Mutations in an antibody Fv against a DUF4926 domain-containing protein

The target is a DUF4926 domain-containing protein from Cytophagales: MEKKFKLLDTVAILKEMPQHRVLSGQVGTIVEILSDVDYEVEFSDKNGETIAEFSVSADDLLLLHHSLEYSPK

The starting Fv, numbered sequentially along each chain, is: VH: EVQLQESGPSLVKPSQTLSLTCSVTGDSVSGYAWSWIRKFPGNKLEYMGYIAVSGSAYYHPSLKSRISITRDTSKNQYYLQLNSVTTEDTATYYCARYTLDYWGQGTSVTVSS VL: DIVLTQSPATLSVTPGDSVSLSCRASQSVLTNLHWYQQKSHESPRLLIKYITESMSGIPSRFSGSGSGTDFTLSINSVETEDFGMYFCQQHRSRSSTFGGGTKLEIK

Predicted starting complex, target first:
């Protein structure tokens, strides 16, 4: 099965994680691929300091794109 | 159910390479990240490193010059190699899933002349 | 490196006592603090992940608390099956260390 995300992808978390003090919509980075469905995501503040890092299901993540690219196929 | 089992020699001579195998059942080695941990005499635990789903490995900095973690997905196994062992490498060695929710039973390794 | 210091090294109690085991980190470990039990001749068993989250099948008498650098594992009304070693761990991508352990033993 192909992995939904790759290392260093930018993602948004789609649900609140109160234990980690992370809100729905927070932006993070894939820092490890744990399984076909679970990823370790790092969340940083505006200064680049890590504020949270934990395992998240792929179903609760959305891949973000930084630039306007369209590749019709 | 995920099960892990370590295998390998129980006695290794100084300066040799320690090679251990972890056999995994109930989960695919290629579908998860997998760790090696050891417990020294005196009940001290050391996290040695892991092999990621990608096949890339991370190693504890103190071991980086002499450790290798690899896998064989066709055998559903992953491996520890530790080069140039000394008596200070005497420990019980565990394999475990990266999240440390499943552990092998451990294998005792003595490094002695 | 992050150092986890567990205290006391040994805790002697009578079944029925309630106890607290301390784990202190040399720097903040965020929420990435986990607790393990290891009985004689057994492998470590994950009890609590992310400070407070009990694993399935763990008795409710075990609970975790703390934040940042100071963490506690509490056992309310210790049972005879609870005696053994307890370890804390900070664990995240490319950073993982264990505490030195606390031995919980019968008085």

None of these binders has been made or assayed, and all structures and binding effects are predictions.

1. I'd call VH G31S + VL S93V a heavy loser in predicted binding. VH Gly31 only grazes target Leu34, Ser35 and Asp36, while VL Ser93 makes backbone hydrogen bonds to target Glu40 and Glu53. Branched valine may disturb that backbone, but the variant has no reliable pose to show it. The starting design remains the running best.

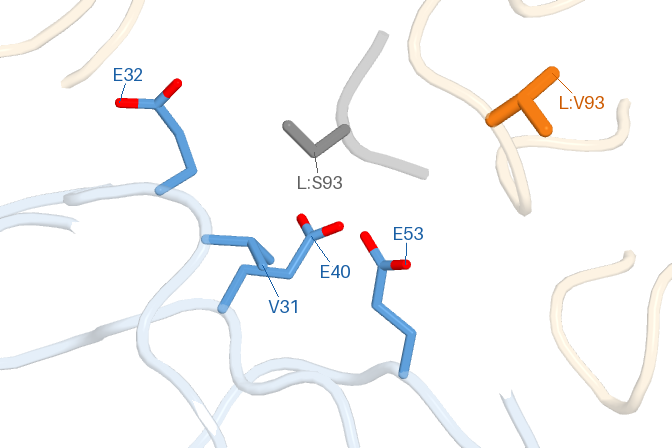
VL S93V laid onto the earlier pose near target Glu40 and Glu53, with the old side chain gray, the new one orange and target residues blue. These views use one predicted model apiece and draw its polar contacts as dashes; the text goes by what most predictions agree on, which may be fewer bonds.

2. VH Y98H + VL N32H is predicted to be strongly affinity-reducing. VH Tyr98 rests against target Leu34 and hydrogen-bonds to target Glu40, and VL Asn32 bonds to the backbone of target Glu53. Histidine may reproduce neither geometry, although the new contacts are uncertain.

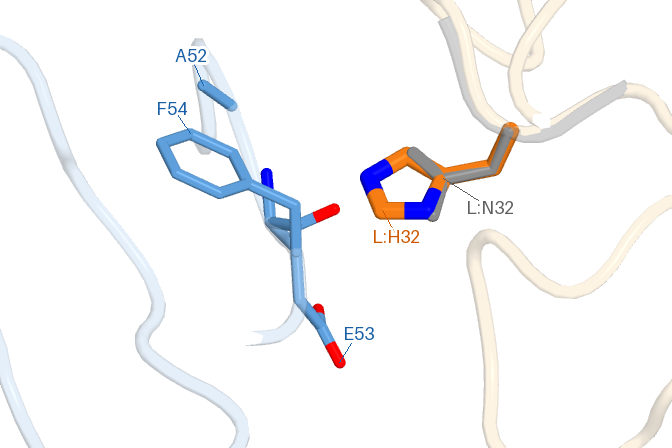
VL N32H laid onto the earlier pose beside target Ala52, Glu53 and Phe54.

3. Variant VL T31L + VL S93R gives a predicted affinity loss. VL Leu31 touches target His20 and Arg21 but lacks threonine's hydrogen bond to the histidine. VL Arg93 gains contact with target Val31 and a salt bridge to target Glu53, while losing the backbone bond to target Glu40. The added contacts apparently do not repay the losses.

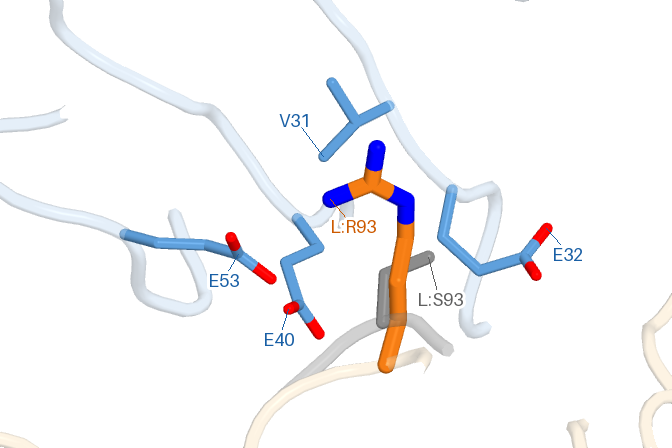
VL S93R with target Val31, Glu40 and Glu53.

4. The VH Y98E + VL L30I variant is expected to lose affinity. Its pose is unresolved, but glutamate would bring negative charge close to target Glu40, the tyrosine's former partner. Isoleucine might also fit less well where VL Leu30 lies along target Thr50, Ile51 and Ala52.

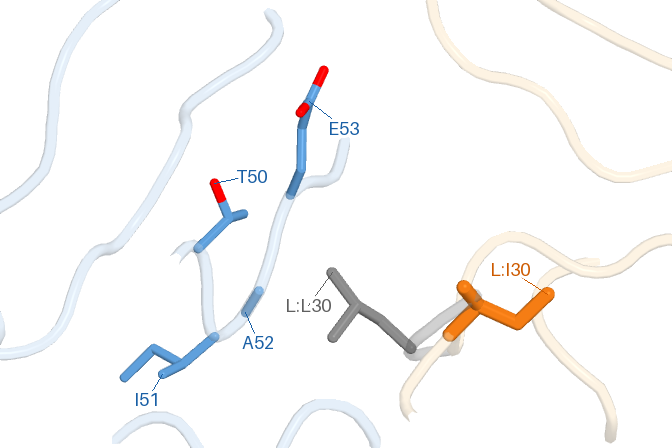
VL L30I laid onto the earlier pose along target Thr50, Ile51 and Ala52.

5. The VH V53D + VL S93F variant is predicted to bind less avidly than the running best. VH Asp53 keeps valine's contact with target Ile33 but loses Leu34, and its charge probably suits these aliphatic residues poorly. VL Phe93 reaches target Val31, yet neither it nor VH Tyr98 now bonds to target Glu40. VL Leu30 also leaves target Ala52.

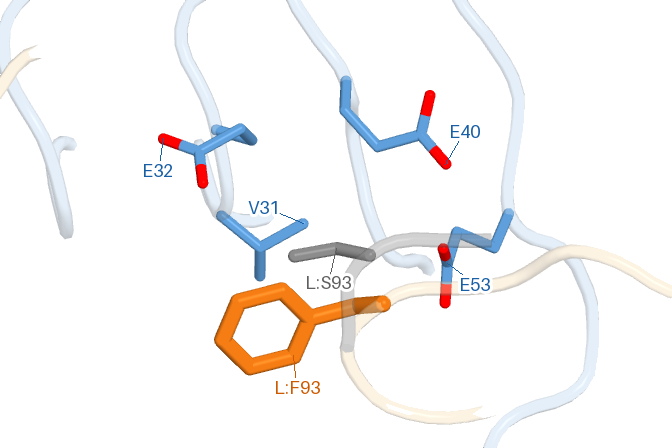
VL S93F with target Val31, Glu40 and Glu53.

6. Introducing VH Y98F + VL S93V sharply lowers predicted affinity. Phenylalanine lacks the hydroxyl that bonds to target Glu40, and no dependable pose emerges. Both variants containing VL Val93 fare very badly, which casts suspicion on the valine without isolating it.

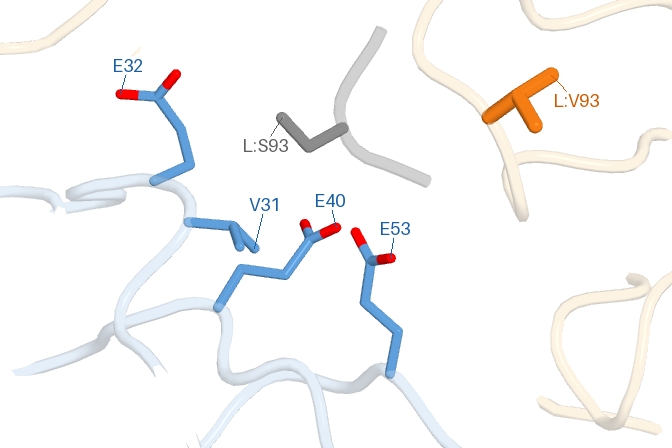
VL S93V laid onto the earlier pose near target Glu32, Glu40 and Glu53.

7. I'd call VL L30F + VL R92L a loser in predicted binding. VL Phe30 covers the same target residues as leucine, but VL Leu92 gives up arginine's salt bridge and most of its packing with target Glu53. The pose shifts, perhaps to accommodate the ring, and VL Ser93 loses its backbone bond to target Glu40.

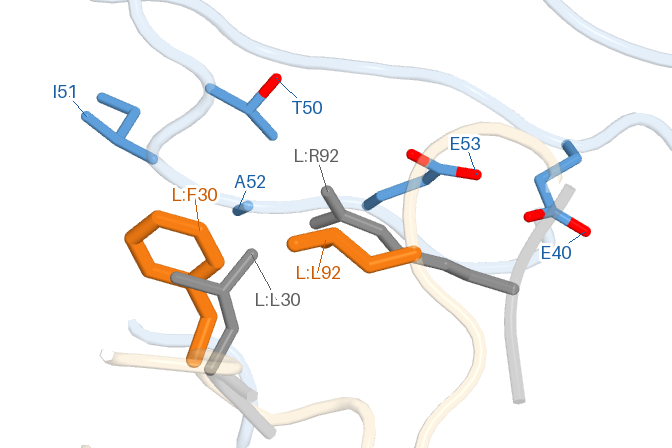
VL L30F + VL R92L with target Thr50, Ile51, Ala52 and Glu53.

8. VH V53Q + VL R92K is predicted to be affinity-neutral and is not carried forward. VH Gln53 holds target Ile33 but releases Leu34, and VL Lys92 lies against target Glu53 without the salt bridge. Neither lost contact therefore seems essential.

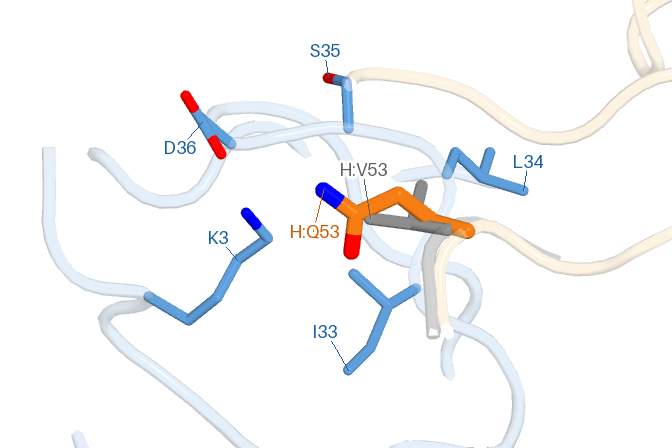
VH V53Q with target Ile33 and Leu34.

9. Variant VH G31F + VL T31S shows a computed affinity loss. VH Phe31 settles against target Asp36, which glycine only brushes, and VL Ser31 preserves both packing and hydrogen bonding with target His20. These contacts do not explain the decline.

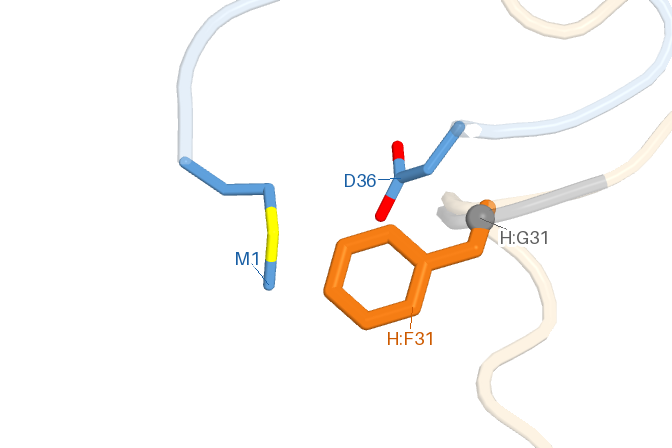
VH G31F with target Met1 and Asp36.

10. The VH Y50F + VL T52Y variant is expected to lose affinity. VH Phe50 still meets target Glu32 but cannot hydrogen-bond to it, while VL Tyr52 turns a glancing contact with target Gln19 into packing. Depriving a carboxylate of its hydroxyl partner is a plausible cost.

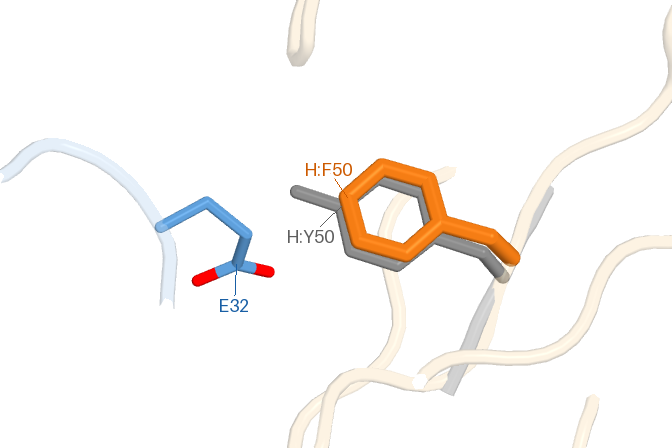
VH Y50F with target Glu32.

11. The VL Y50W + VL S93D variant is predicted to bind less avidly than the running best. VL Tyr50 contacts target His20 and Phe54 and bonds to the backbone of target Ser55, an arrangement tryptophan may not match. Aspartate would sit among target glutamates. With the pose uncertain, both explanations are tentative.

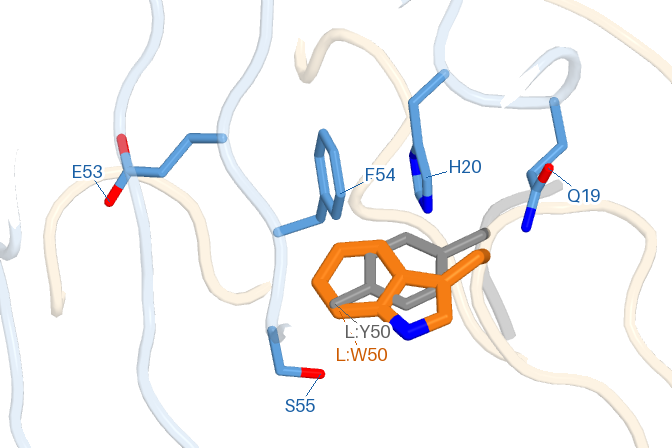
VL Y50W with target His20, Phe54 and Ser55.

12. Introducing VH G31E + VL T31V lowers modelled affinity. The variant cannot be placed reliably. Glutamate could be repelled by target Asp36, and valine keeps threonine's shape without the hydroxyl that bonds to target His20.

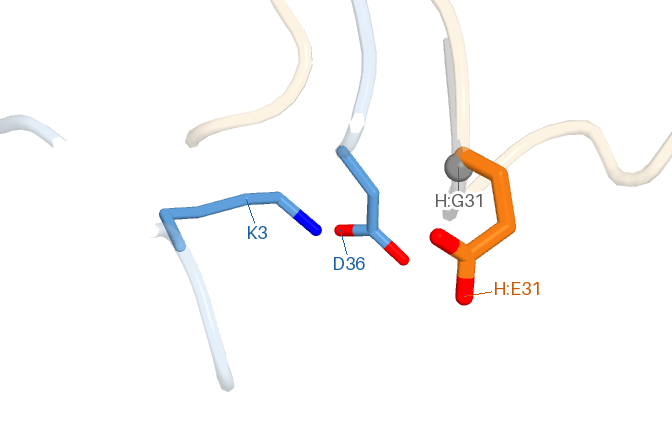
VH G31E with target Lys3 and Asp36.

13. I'd call VL L30N + VL Y50T a loser in computed binding. VL Asn30 gains a hydrogen bond to the backbone of target Ile51 but leaves Thr50 and Ala52. VL Thr50 retains target His20 while losing target Phe54 and Ser55. The new bond seems too little to offset the smaller contact surface.

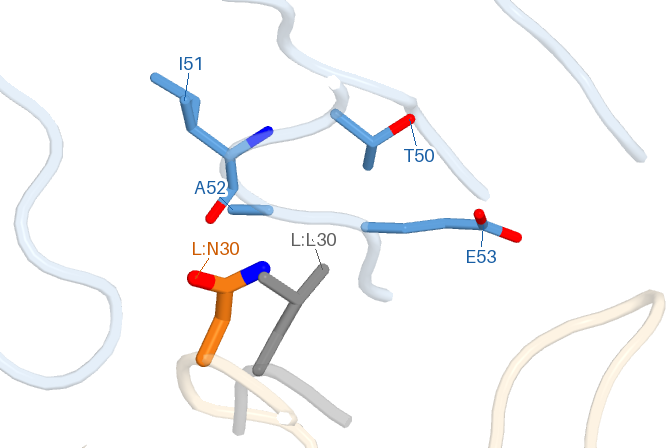
VL L30N with target Thr50, Ile51 and Ala52.

14. VH G31S + VH S54G is predicted to be affinity-neutral, leaving the running best unchanged. VH Ser31, like glycine, only skims target Leu34, Ser35 and Asp36, and VH position 54 has no lasting contact either way. VL Ser93 picks up target Val31 without evident benefit.

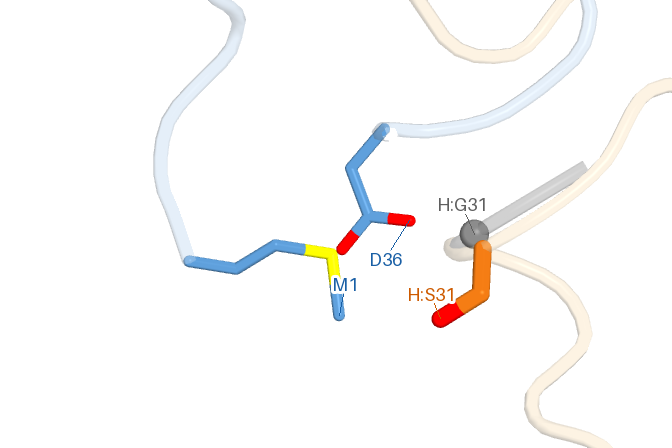
VH G31S with target Met1 and Asp36.

15. Variant VL T52S + VL S93P gives a predicted affinity gain and becomes the running best. VL Ser52, like threonine, hardly reaches target Gln19. VL Pro93 exchanges the backbone hydrogen bonds for packing against target Glu32 and Glu40, and VH Tyr98 loses its bond to the latter. Proline may help by stiffening CDR-L3 in a complementary shape, although its contribution is not isolated.

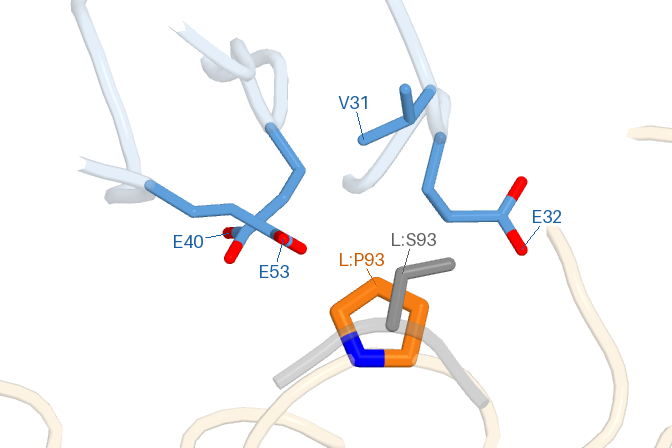
VL S93P with target Glu32, Glu40 and Glu53.

16. The VL T31H + VL P93N variant is expected to lose a great deal of affinity against the new running best. VL His31 touches target His20 without threonine's hydrogen bond. VL Asn93 trades proline's packing for contact with target Val31 and backbone bonds to target Glu40 and Glu53, and VH Tyr98 regains its hydrogen bond. Restoring this polar network is evidently not enough.

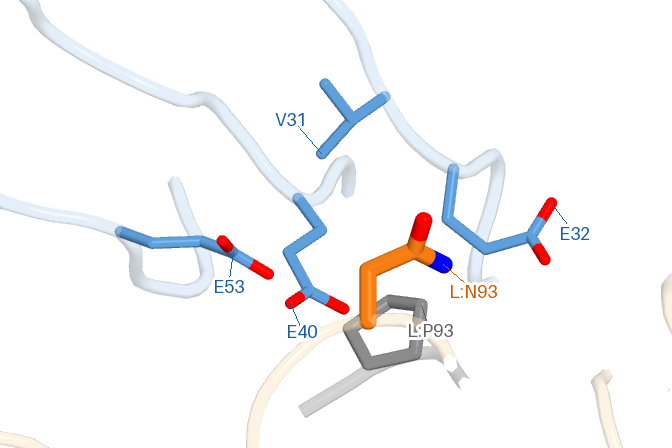
VL P93N with target Val31, Glu40 and Glu53.

17. The VH G31S + VH Y98I variant is predicted to bind more avidly than the running best, and replaces it. VH Ser31 now engages target Asp36 through both backbone and side-chain hydrogen bonding, while VH Ile98 keeps tyrosine's contact with target Leu34. VH Val53 leaves that leucine, and VL Arg94 gains a salt bridge to target Glu32. The same serine makes no such bonds in variant 14, so its role probably depends on the surrounding mutations.

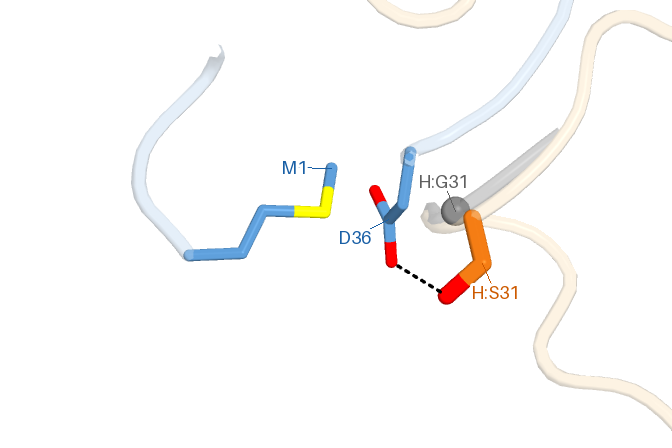
VH G31S with target Met1 and Asp36.

18. Introducing VL L30T + VL Y50S greatly lowers predicted affinity, and neither mutation is kept. VL Thr30 holds target Ile51 and Ala52 but loses target Thr50. VL Ser50 scarcely reaches target His20 and forfeits tyrosine's contacts with target Phe54 and Ser55. As in variant 13, small polar side chains appear to leave this surface poorly covered.

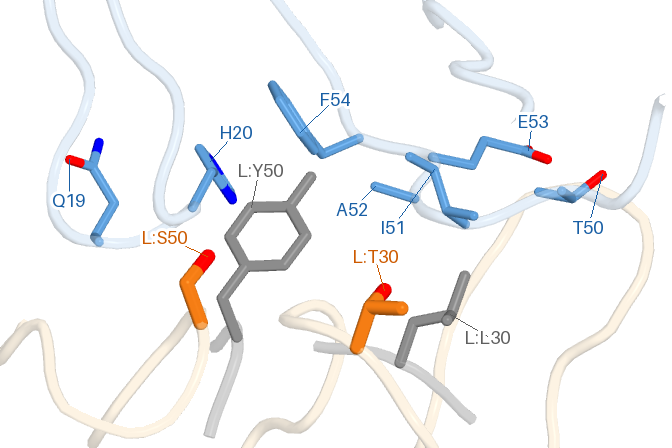
VL L30T + VL Y50S with target His20, Thr50, Ile51, Ala52 and Phe54.

The best design overall carries VH G31S + VH Y98I + VL T52S + VL S93P and is predicted to bind far better than the start, with moderate confidence in its modelled interface: VH: EVQLQESGPSLVKPSQTLSLTCSVTGDSVSSYAWSWIRKFPGNKLEYMGYIAVSGSAYYHPSLKSRISITRDTSKNQYYLQLNSVTTEDTATYYCARITLDYWGQGTSVTVSS VL: DIVLTQSPATLSVTPGDSVSLSCRASQSVLTNLHWYQQKSHESPRLLIKYISESMSGIPSRFSGSGSGTDFTLSINSVETEDFGMYFCQQHRPRSSTFGGGTKLEIK

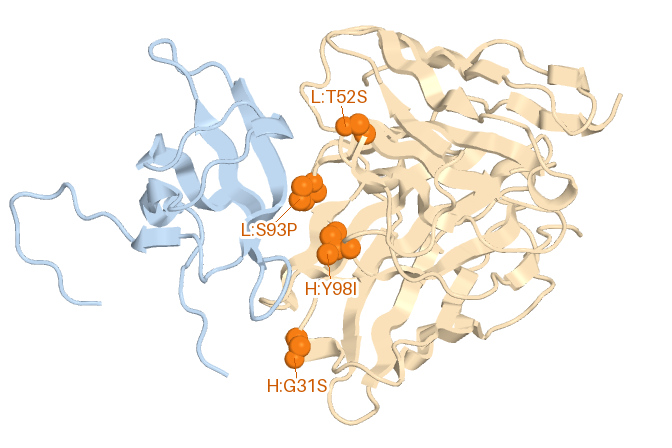
The final complex, with the target pale blue, the binder pale orange and the side chains that differ from the start as orange spheres.

The predictions favor a binder that pairs with the target's backbone, covers its nonpolar groups and offers hydrogen-bond donors to its acids. In VH, Ser31 and Ala33 pair with the backbones of target Asp36 and Leu34, and Tyr32 rests on target Ser35. VH Tyr50 offers a hydroxyl to target Glu32, while aliphatic VH Ile98 covers target Leu34. VH Val53 lies on target Ile33, where glutamine also seems tolerated.

In VL, the predictions favor leucine at position 30 along target Thr50 to Ala52, threonine at 31 for target His20, and asparagine at 32 for the backbone of target Glu53. VL position 50 suits tyrosine, which spans target His20, Phe54 and Ser55. CDR-L3 fares best with Pro93 against target Glu32 and Glu40, flanked by long basic side chains at VL 92 and 94.

The predictions disfavor added acids near the target's carboxylates, smaller side chains at VL 30 and 50, and loss of the hydroxyls at VH 50 and VL 31. Extra hydrogen bonds alone do not ensure a predicted gain. Because every variant changes two residues, each single-position preference remains an inference.